Client: My starting design is a 91-residue minibinder: SALERAIREKGEALMEAARTFRRFEGMGKIEEPVRKLLRDARSYYARTLAEPDPKKAAHLVGFLHITIEFLAAAFIDIREEIAREEERAAQ

Its target is the NIF system FeS cluster assembly NifU N-terminal domain-containing protein: MNLDDIYREEILEHNQSPRNYGHLEHPTKSAGLLNPTCGDQIKLDLIIKDGRIEEICFSGQGCSISMASASMLTEAVKGKTVDEALSLVSNFKAFLAGGTSDVPLGDLEALHGASQFPSRVKCATLAHNVLEKAIADSTPEQ

Structure prediction before any mutation:
């Protein structure tokens, strides 16, 4: 089995057994985005306490890449500070652009193959953009 | 069976993707990544057909599905590049 098979295995696993899938009853932050190219839609619910992501869930629908990326992201940032989570997002985007990551990406490394396809990069980063939106939202209207 | 039907449907989708690729062969920077995806998809399909364990075969169909999604995305990217080139030529 070569590296490409190992790479895709994590994507399949996260699609078959998504981590943190669902809704939070009383989130402190929520956001959602639609990928206009393919119609994929991801929503994140967060509980942020003292600058730390205590709980996080994702929901929505999309292709295998967008759903796996959301599952991997929520697993990677749960328990992290907001600053650590935003750093991870920035590093992942740099990784997809052909750079390196200063922080461990975990299962998100399995998405490297998407970097060769602009439309797949949009899918791979959808949940990451949602997280940035949720954290940056200074108007907690509900 | 449901598994045999799924394998056949993915095989047909793969053949269609291969025909589509031949129509776009030589077009742009993503040709080699697309050729690699086709090679991988054919490998998964062959392994699925040879796999006697239904659970392992179903697992391989999952990988084939993901690879076919990447092929579809690649063709969207190619069509968008062609459209941009045609728009530039018309100006």
């Amino acid at each position: 089995m070569n590296l490409d098979d190992i790479y895709r295995e994590e994507i399949l696993e996260h699609n078959q057994s998504p981590r943190n899938y669902g809704h939070l009853e009383h989130p402190t932050k929520s956001a959602g985005l639609l990928n206009p190219t393919c119609g994929d839609q991801i929503k994140l619910d967060l509980i942020i306490k003292d600058g730390r992501i205590e709980e996080i869930c994702f929901s929505g629908q999309g292709c295998s890449i967008s759903m796996a990326s959301a599952s991997m992201l929520t697993e990677a940032v749960k328990g992290k500070t907001v600053d650590e989570a935003l750093s991870l997002v920035s590093n992942f985007k740099a990784f997809l652009a052909g750079g390196t990551s200063d922080v461990p990406l975990g299962d998100l490394e399995a998405l490297h193959g998407a970097s060769q396809f602009p439309s797949r990069v949009k899918c791979a980063t959808l949940a990451h953009n949602v997280l940035e939106k949720a954290i940056a939202d200074s108007t907690p209207e509900q | 069976s449901a598994l045999e039907r799924a394998i056949r449907e993915k095989g047909e989708a793969l053949m269609e993707a291969a025909r589509t690729f031949r129509r776009f062969e030589g077009m742009g920077k993503i040709e080699e990544p697309v050729r690699k995806l086709l090679r991988d998809a054919r490998s998964y399909y062959a392994r699925t057909l040879a796999e006697p364990d239904p659970k392992k075969a179903a697992h391989l169909v999952g990988f084939l599905h993901i690879t076919i999604e990447f092929l579809a995305a690649a063709f969207i990217d190619i069509r968008e590049e062609i459209a941009r080139e045609e728009e530039r030529a018309a100006q």

How does the binder sit?

Consultant: It presents its second and third helices. Binder Lys36 and Asp40 form salt bridges with target Asp4 and Arg8, while binder Phe63 and Ile66 cover target Leu12. Further along, binder Phe70 lies against target Ile65 and Phe117, and binder Asp77 hydrogen-bonds to target Ser119. All structures and outcomes here are computed predictions, with no experimental measurement behind them.

Client: What does Gly62Lys do, in the binder's third helix?

Consultant: Gly62 only grazes target Leu12. The mutant ranks lower than the start, which remains the incumbent, the best design so far and the basis for the next mutant. No reliable binding pose emerges, though lysine may simply be too bulky here.

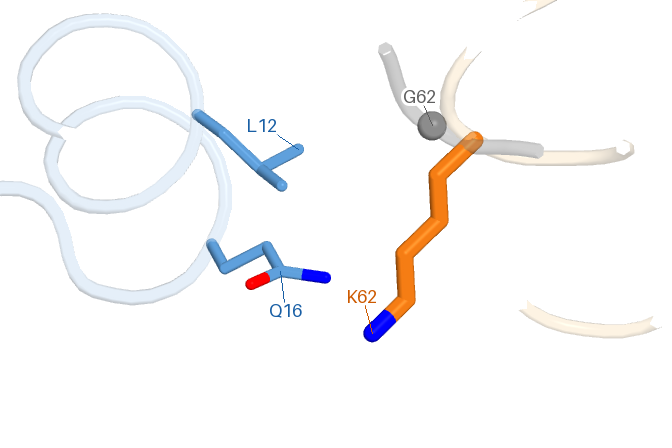
Gly62Lys near target Leu12 and Gln16, with the old residue gray, the new one orange and target residues blue. These views use one predicted model apiece and draw its polar contacts as dashes; the text goes by what most predictions agree on, which may be fewer bonds.

Client: And Pro33Phe, in the second helix?

Consultant: Pro33 rests against target Gln116 and Phe117. The replacement is predicted to be damaging and is dropped. The mutant cannot be placed with confidence, so it is only a guess that a large aromatic ring fits poorly where compact proline sits.

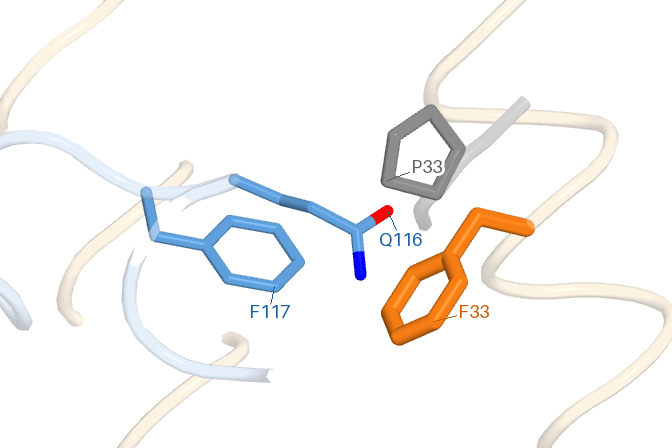
Pro33Phe laid onto the earlier pose, beside target Gln116 and Phe117.

Client: What about Met15Glu?

Consultant: Met15, in the first helix, has no lasting contact with the target. The mutant outperforms the start in silico and becomes the incumbent. Glu15 makes no steady contact either. Elsewhere, binder Lys36 gains target Leu3, binder Asp40 packs against and hydrogen-bonds to target Tyr7, and binder Pro33 leaves target Phe117. The effect seems indirect, and the contacts do not establish its cause.

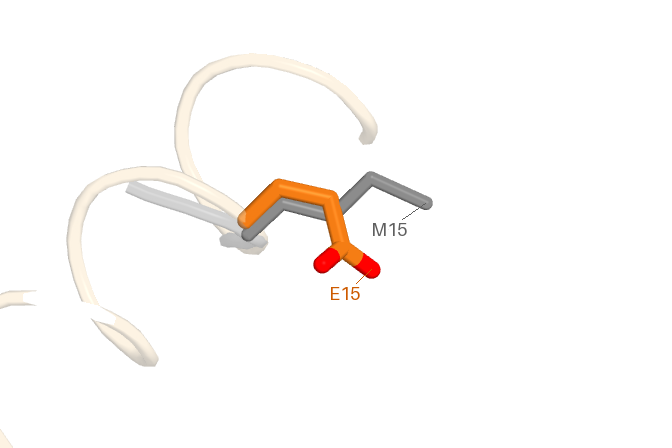
Met15Glu, with the old binder laid onto the new pose and no target residue near enough to draw.

Client: Suppose Tyr44Met, Phe63Leu and Ala73Gly come together?

Consultant: In the incumbent, Tyr44 on the second helix touches target Tyr7. On the third, Phe63 covers target Tyr7, Arg8, Glu9 and Leu12, while Ala73 meets target Arg120 and hydrogen-bonds through its backbone to target Ser119. The mutant ranks far higher, and all three replacements carry forward.

Met44 now lies against target Arg8, Leu63 keeps all its predecessor's partners except Tyr7, and Gly73 retains the backbone bond. Binder Asp40 trades target Tyr7 for a salt bridge with Arg8. Smaller side chains may let the helices settle better, but no single replacement can take the credit.

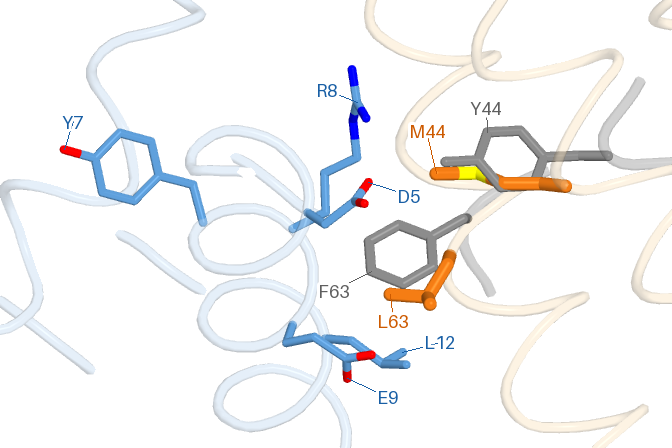
Phe63Leu and Tyr44Met with target Asp5, Tyr7, Arg8, Glu9 and Leu12.

Client: How does Gly73Thr fare on that background?

Consultant: Gly73 offers just its backbone bond to target Ser119. Threonine is expected to reduce affinity, so glycine stays. Thr73 loses the bond and merely brushes target Ser119 and Arg120, while binder Phe70 loses target Ile11, Gly113 and Ala114. The branched side chain probably props the helix away from the surface.

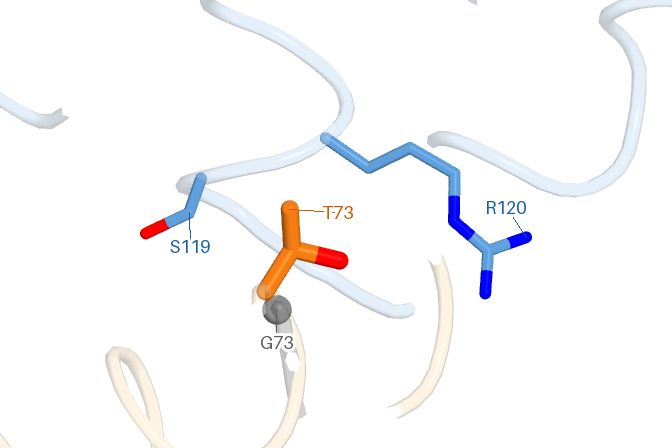
Gly73Thr beside target Ser119 and Arg120.

Client: What about combining Lys36Asn, Leu63Ile and Asp77Ile?

Consultant: Lys36 pairs with target Asp4, and Leu63 contacts target Arg8, Glu9 and Leu12. Asp77, on the third helix, lies along target Phe117, Pro118 and Ser119, hydrogen-bonding to the serine's backbone and side chain. The combination is predicted to be severely damaging and is set aside.

Asn36 only skims target Met1, Ile63 shifts to target Tyr7, and Ile77 touches target Ser119 without bonding. Losing the salt bridge and hydrogen bonds plausibly matters, though the effects cannot be separated.

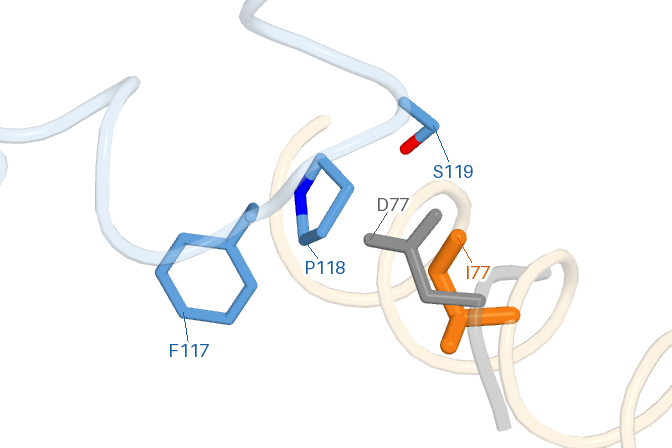
Asp77Ile with target Phe117, Pro118 and Ser119.

Client: And Leu63His with Ile66Asp and Thr67Asn?

Consultant: These sit on the third helix. Leu63 and Ile66 share target Leu12, Ile66 also reaches target Ile11, and Thr67 hydrogen-bonds to target Arg8. The mutant ranks far lower, leaving the incumbent in place. There is no dependable pose to inspect, but burying polar or charged groups against that hydrophobic patch would probably be costly.

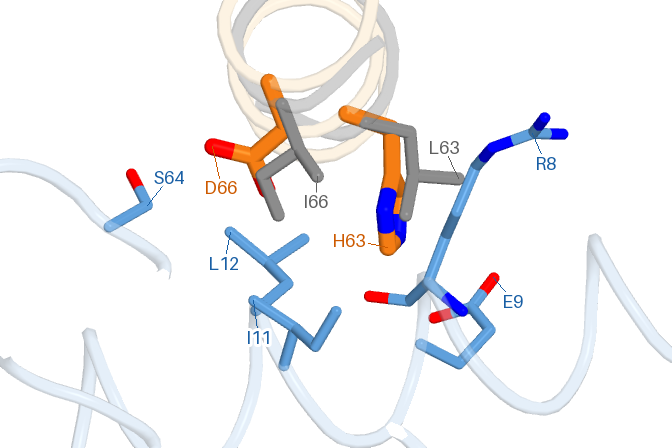
Ile66Asp and Leu63His laid onto the earlier pose, with target Arg8, Glu9, Ile11, Leu12 and Ser64.

Client: What does Asp77Phe do alone?

Consultant: Asp77 spans target Phe117 to Ser119 and bonds to the serine. Phenylalanine is expected to reduce affinity sharply and is not kept. It touches only target Pro118. Its ring cannot replace the carboxylate's hydrogen bonds, which likely explains the drop.

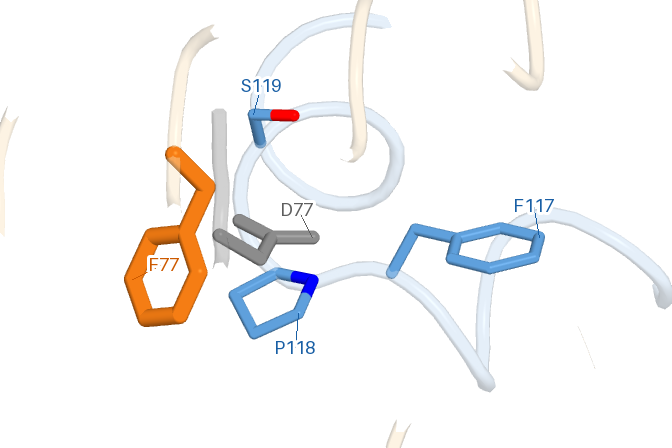
Asp77Phe beside target Phe117, Pro118 and Ser119.

Client: How about Phe70Val?

Consultant: From the third helix, Phe70 reaches target Ile11, Ile65, Gly113, Ala114, Phe117 and Arg120. The mutant underperforms in silico, so the incumbent stands. Val70 retains only target Phe117 and Arg120, and binder Asp40 stops packing against target Arg8. Valine is hydrophobic but appears too short for this pocket.

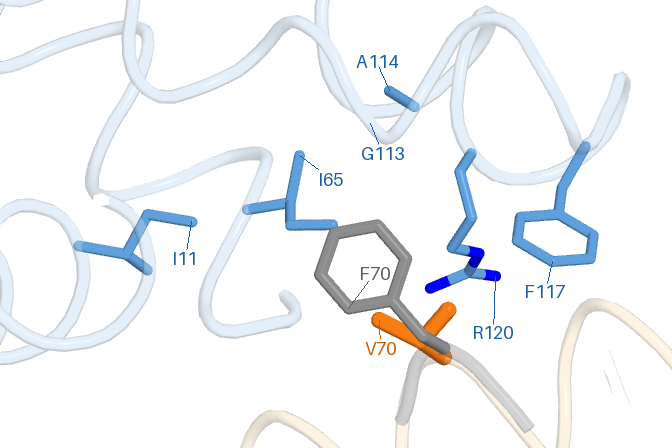
Phe70Val among target Ile11, Ile65, Gly113, Ala114, Phe117 and Arg120.

Client: What happens with Gly62Val?

Consultant: Gly62 still has only glancing contact with target Leu12. This mutant ranks far lower and is discarded. Val62 does press against that leucine, but binder Lys36 loses its salt bridge to target Asp4. Together with the lysine result, this suggests that bulk here disturbs how the binder seats, even when it adds a local contact.

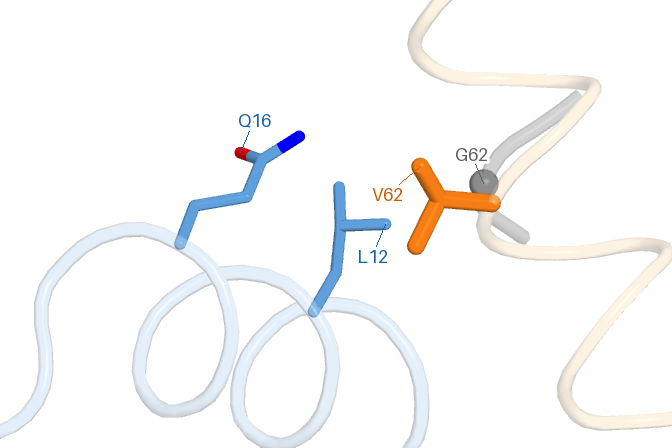
Gly62Val near target Leu12 and Gln16.

Client: And Asp77Leu?

Consultant: Asp77 has its bonds to target Ser119 and its packing against Phe117 and Pro118. Leucine is predicted to be highly damaging, so aspartate remains. Leu77 meets only target Pro118, and binder Pro33 loses target Gln116. Leucine branches much as aspartate does, which points to polar chemistry as the missing ingredient.

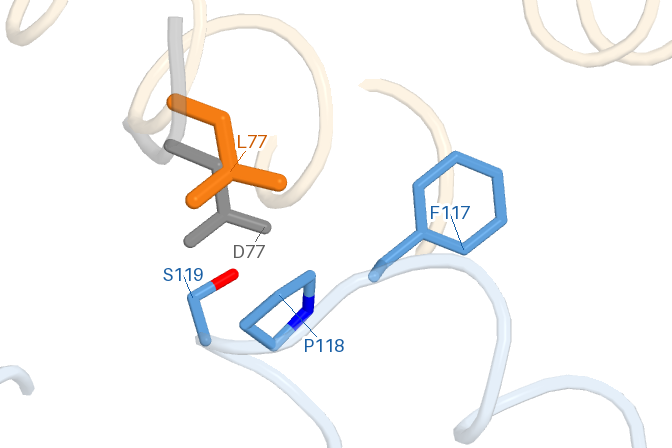
Asp77Leu with target Phe117, Pro118 and Ser119.

Client: Where does Met44Leu land?

Consultant: Met44 leans on target Arg8. The replacement is predicted to be tolerated, ranking about level, and the incumbent keeps methionine. Leu44 has no persistent target contact, while binder Ile66 picks up target Arg8. The packing at position 44 appears dispensable.

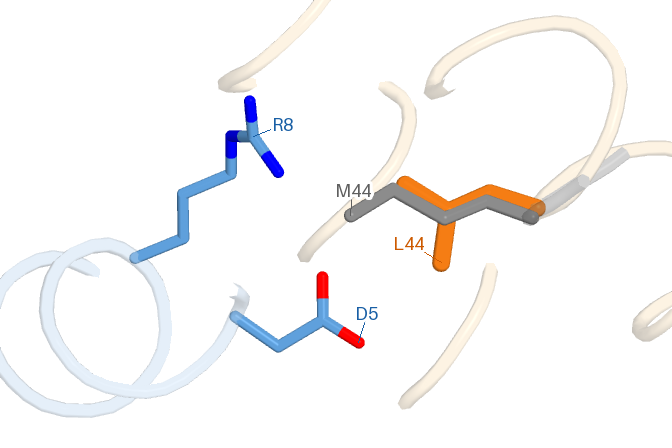
Met44Leu near target Asp5 and Arg8.

Client: What about Ile76Thr?

Consultant: Ile76, on the third helix, rests against target Ser119. Expected affinity is essentially unchanged, and the replacement is not adopted. Thr76 hardly reaches the serine, and binder Phe70 loses target Ile11. Neither contact seems to contribute much.

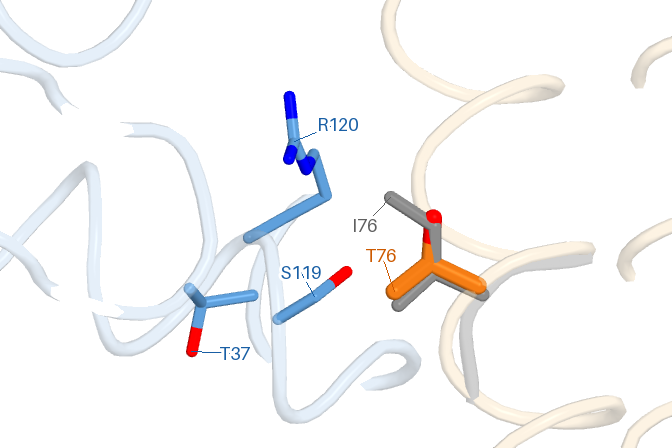
Ile76Thr with target Thr37, Ser119 and Arg120.

Client: How does Phe70Met compare?

Consultant: Phe70 occupies the pocket lined by target Ile11, Ile65, Gly113, Ala114, Phe117 and Arg120. Methionine is expected to enhance affinity, and this mutant becomes the incumbent. Met70 touches just target Ile65, Phe117 and Arg120, so broader contact is not the explanation. It reaches Ile65, which valine misses, and its flexible chain may fit more comfortably than a rigid ring.

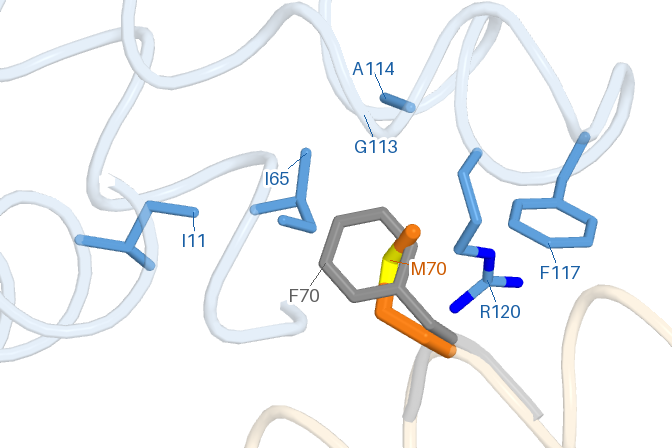
Phe70Met among target Ile11, Ile65, Gly113, Ala114, Phe117 and Arg120.

Client: And Ala74Lys?

Consultant: Ala74 sits a helical turn beyond Met70, against target Phe117. The mutant underperforms badly in silico and is dropped. Lys74 still touches Phe117, but binder Met70 loses target Ile65 and Arg120, and binder Asp77 loses target Phe117. A long, charged side chain probably disrupts the close fit of its neighbors.

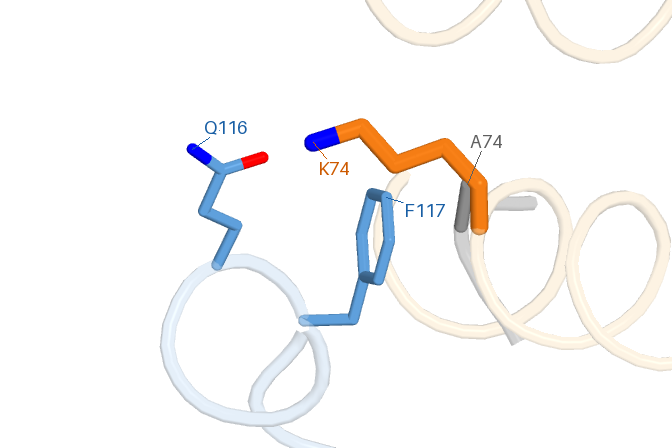
Ala74Lys beside target Gln116 and Phe117.

Client: Suppose Glu69Leu, Ala74Leu and Ile76Glu are combined?

Consultant: Glu69, also on the third helix, contacts target Cys63 and hydrogen-bonds to the backbone and side chain of target Ser64. Ala74 and Ile76 touch target Phe117 and Ser119, respectively. The set is predicted to be very damaging, and none of it carries forward. No trustworthy pose results. Lost bonds at 69 or crowding at 74 could contribute, but the cause is unresolved.

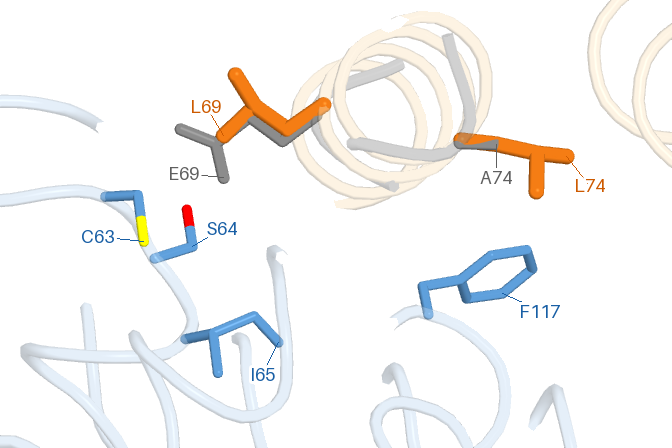
Glu69Leu and Ala74Leu laid onto the earlier pose, with target Cys63, Ser64, Ile65 and Phe117.

Client: What does Met44Tyr, restoring the starting residue, do?

Consultant: Met44 still lies against target Arg8. The mutant ranks about the same, so methionine stays. Tyr44 keeps that packing and hydrogen-bonds to target Asp5 and Arg8. Binder Glu69 adds a backbone bond to target Arg120, and binder Met70 reaches target Ala114, all without evident benefit. This hints that the earlier triple replacement owes more to Phe63Leu, Ala73Gly or both.

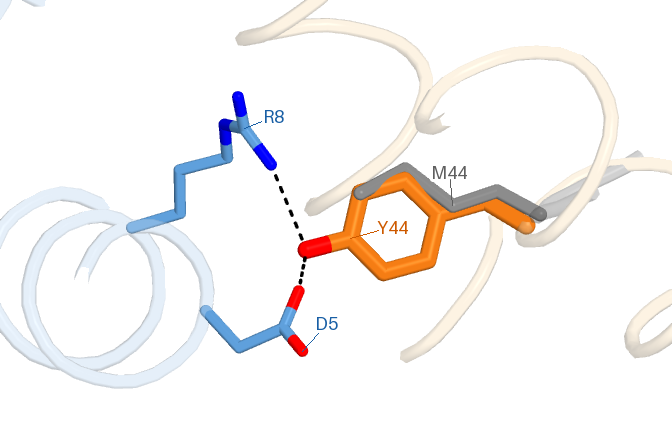
Met44Tyr near target Asp5 and Arg8.

Client: What about Gly62Gln with Thr67Asp and Asp77Gln?

Consultant: Gly62 skims target Leu12, while Thr67 and Asp77 hydrogen-bond to target Arg8 and Ser119, respectively. The mutant ranks far lower and is not kept. Gln62 contacts target Leu12 and bonds to Gln16, and Asp67 forms a salt bridge with target Arg8. However, Gln77 touches only target Pro118, and binder His59 loses target Leu12. Bulk at 62 and lost bonds at 77 would fit the single mutants, though neither is isolated here.

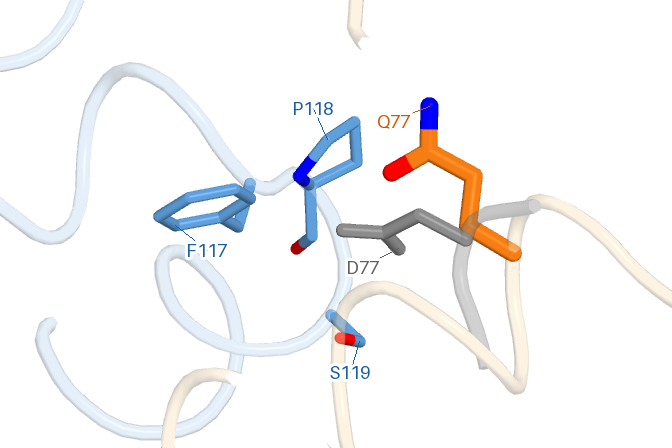
Asp77Gln with target Phe117, Pro118 and Ser119.

Client: Which design is best overall?

Consultant: The one carrying Met15Glu, Tyr44Met, Phe63Leu, Phe70Met and Ala73Gly, which ranks far higher than the start and has a confidently predicted interface: SALERAIREKGEALEEAARTFRRFEGMGKIEEPVRKLLRDARSMYARTLAEPDPKKAAHLVGLLHITIEMLAGAFIDIREEIAREEERAAQ

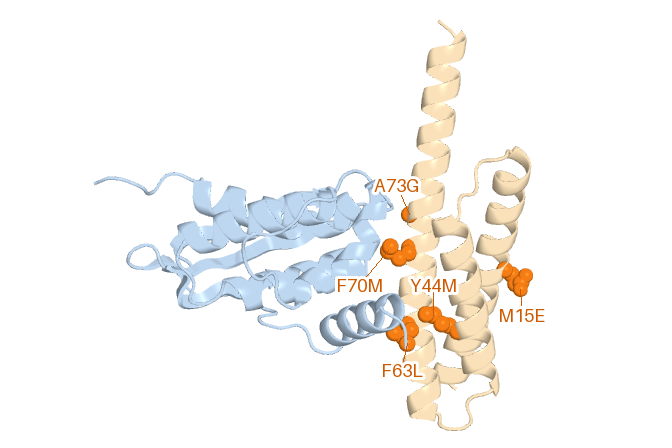
The whole final complex, with the target pale blue, the binder pale orange and side chains that differ from the start as orange spheres.

Client: So what does this target want from a binder?

Consultant: The predictions favor an interface carried mainly by the binder's third helix. It places hydrophobic Leu63 and Ile66 over target Leu12, and a long, flexible methionine at 70 against target Ile65 and Phe117. Binder Asp77, bonded to target Ser119, is the best-supported polar anchor. Binder Glu69 against target Ser64 and binder Lys36 against target Asp4 also look worth keeping, though that evidence comes from combined replacements.

Small residues are favored at binder positions 62, 73 and 74, and glutamate at 15 for reasons that remain unclear, while 44 and 76 allow some variety. The predictions argue against adding bulk at the small positions, putting an aromatic ring at 33, shortening 70, making the hydrophobic core of the interface polar, or trading the hydrogen bonds at 77 for nonpolar packing.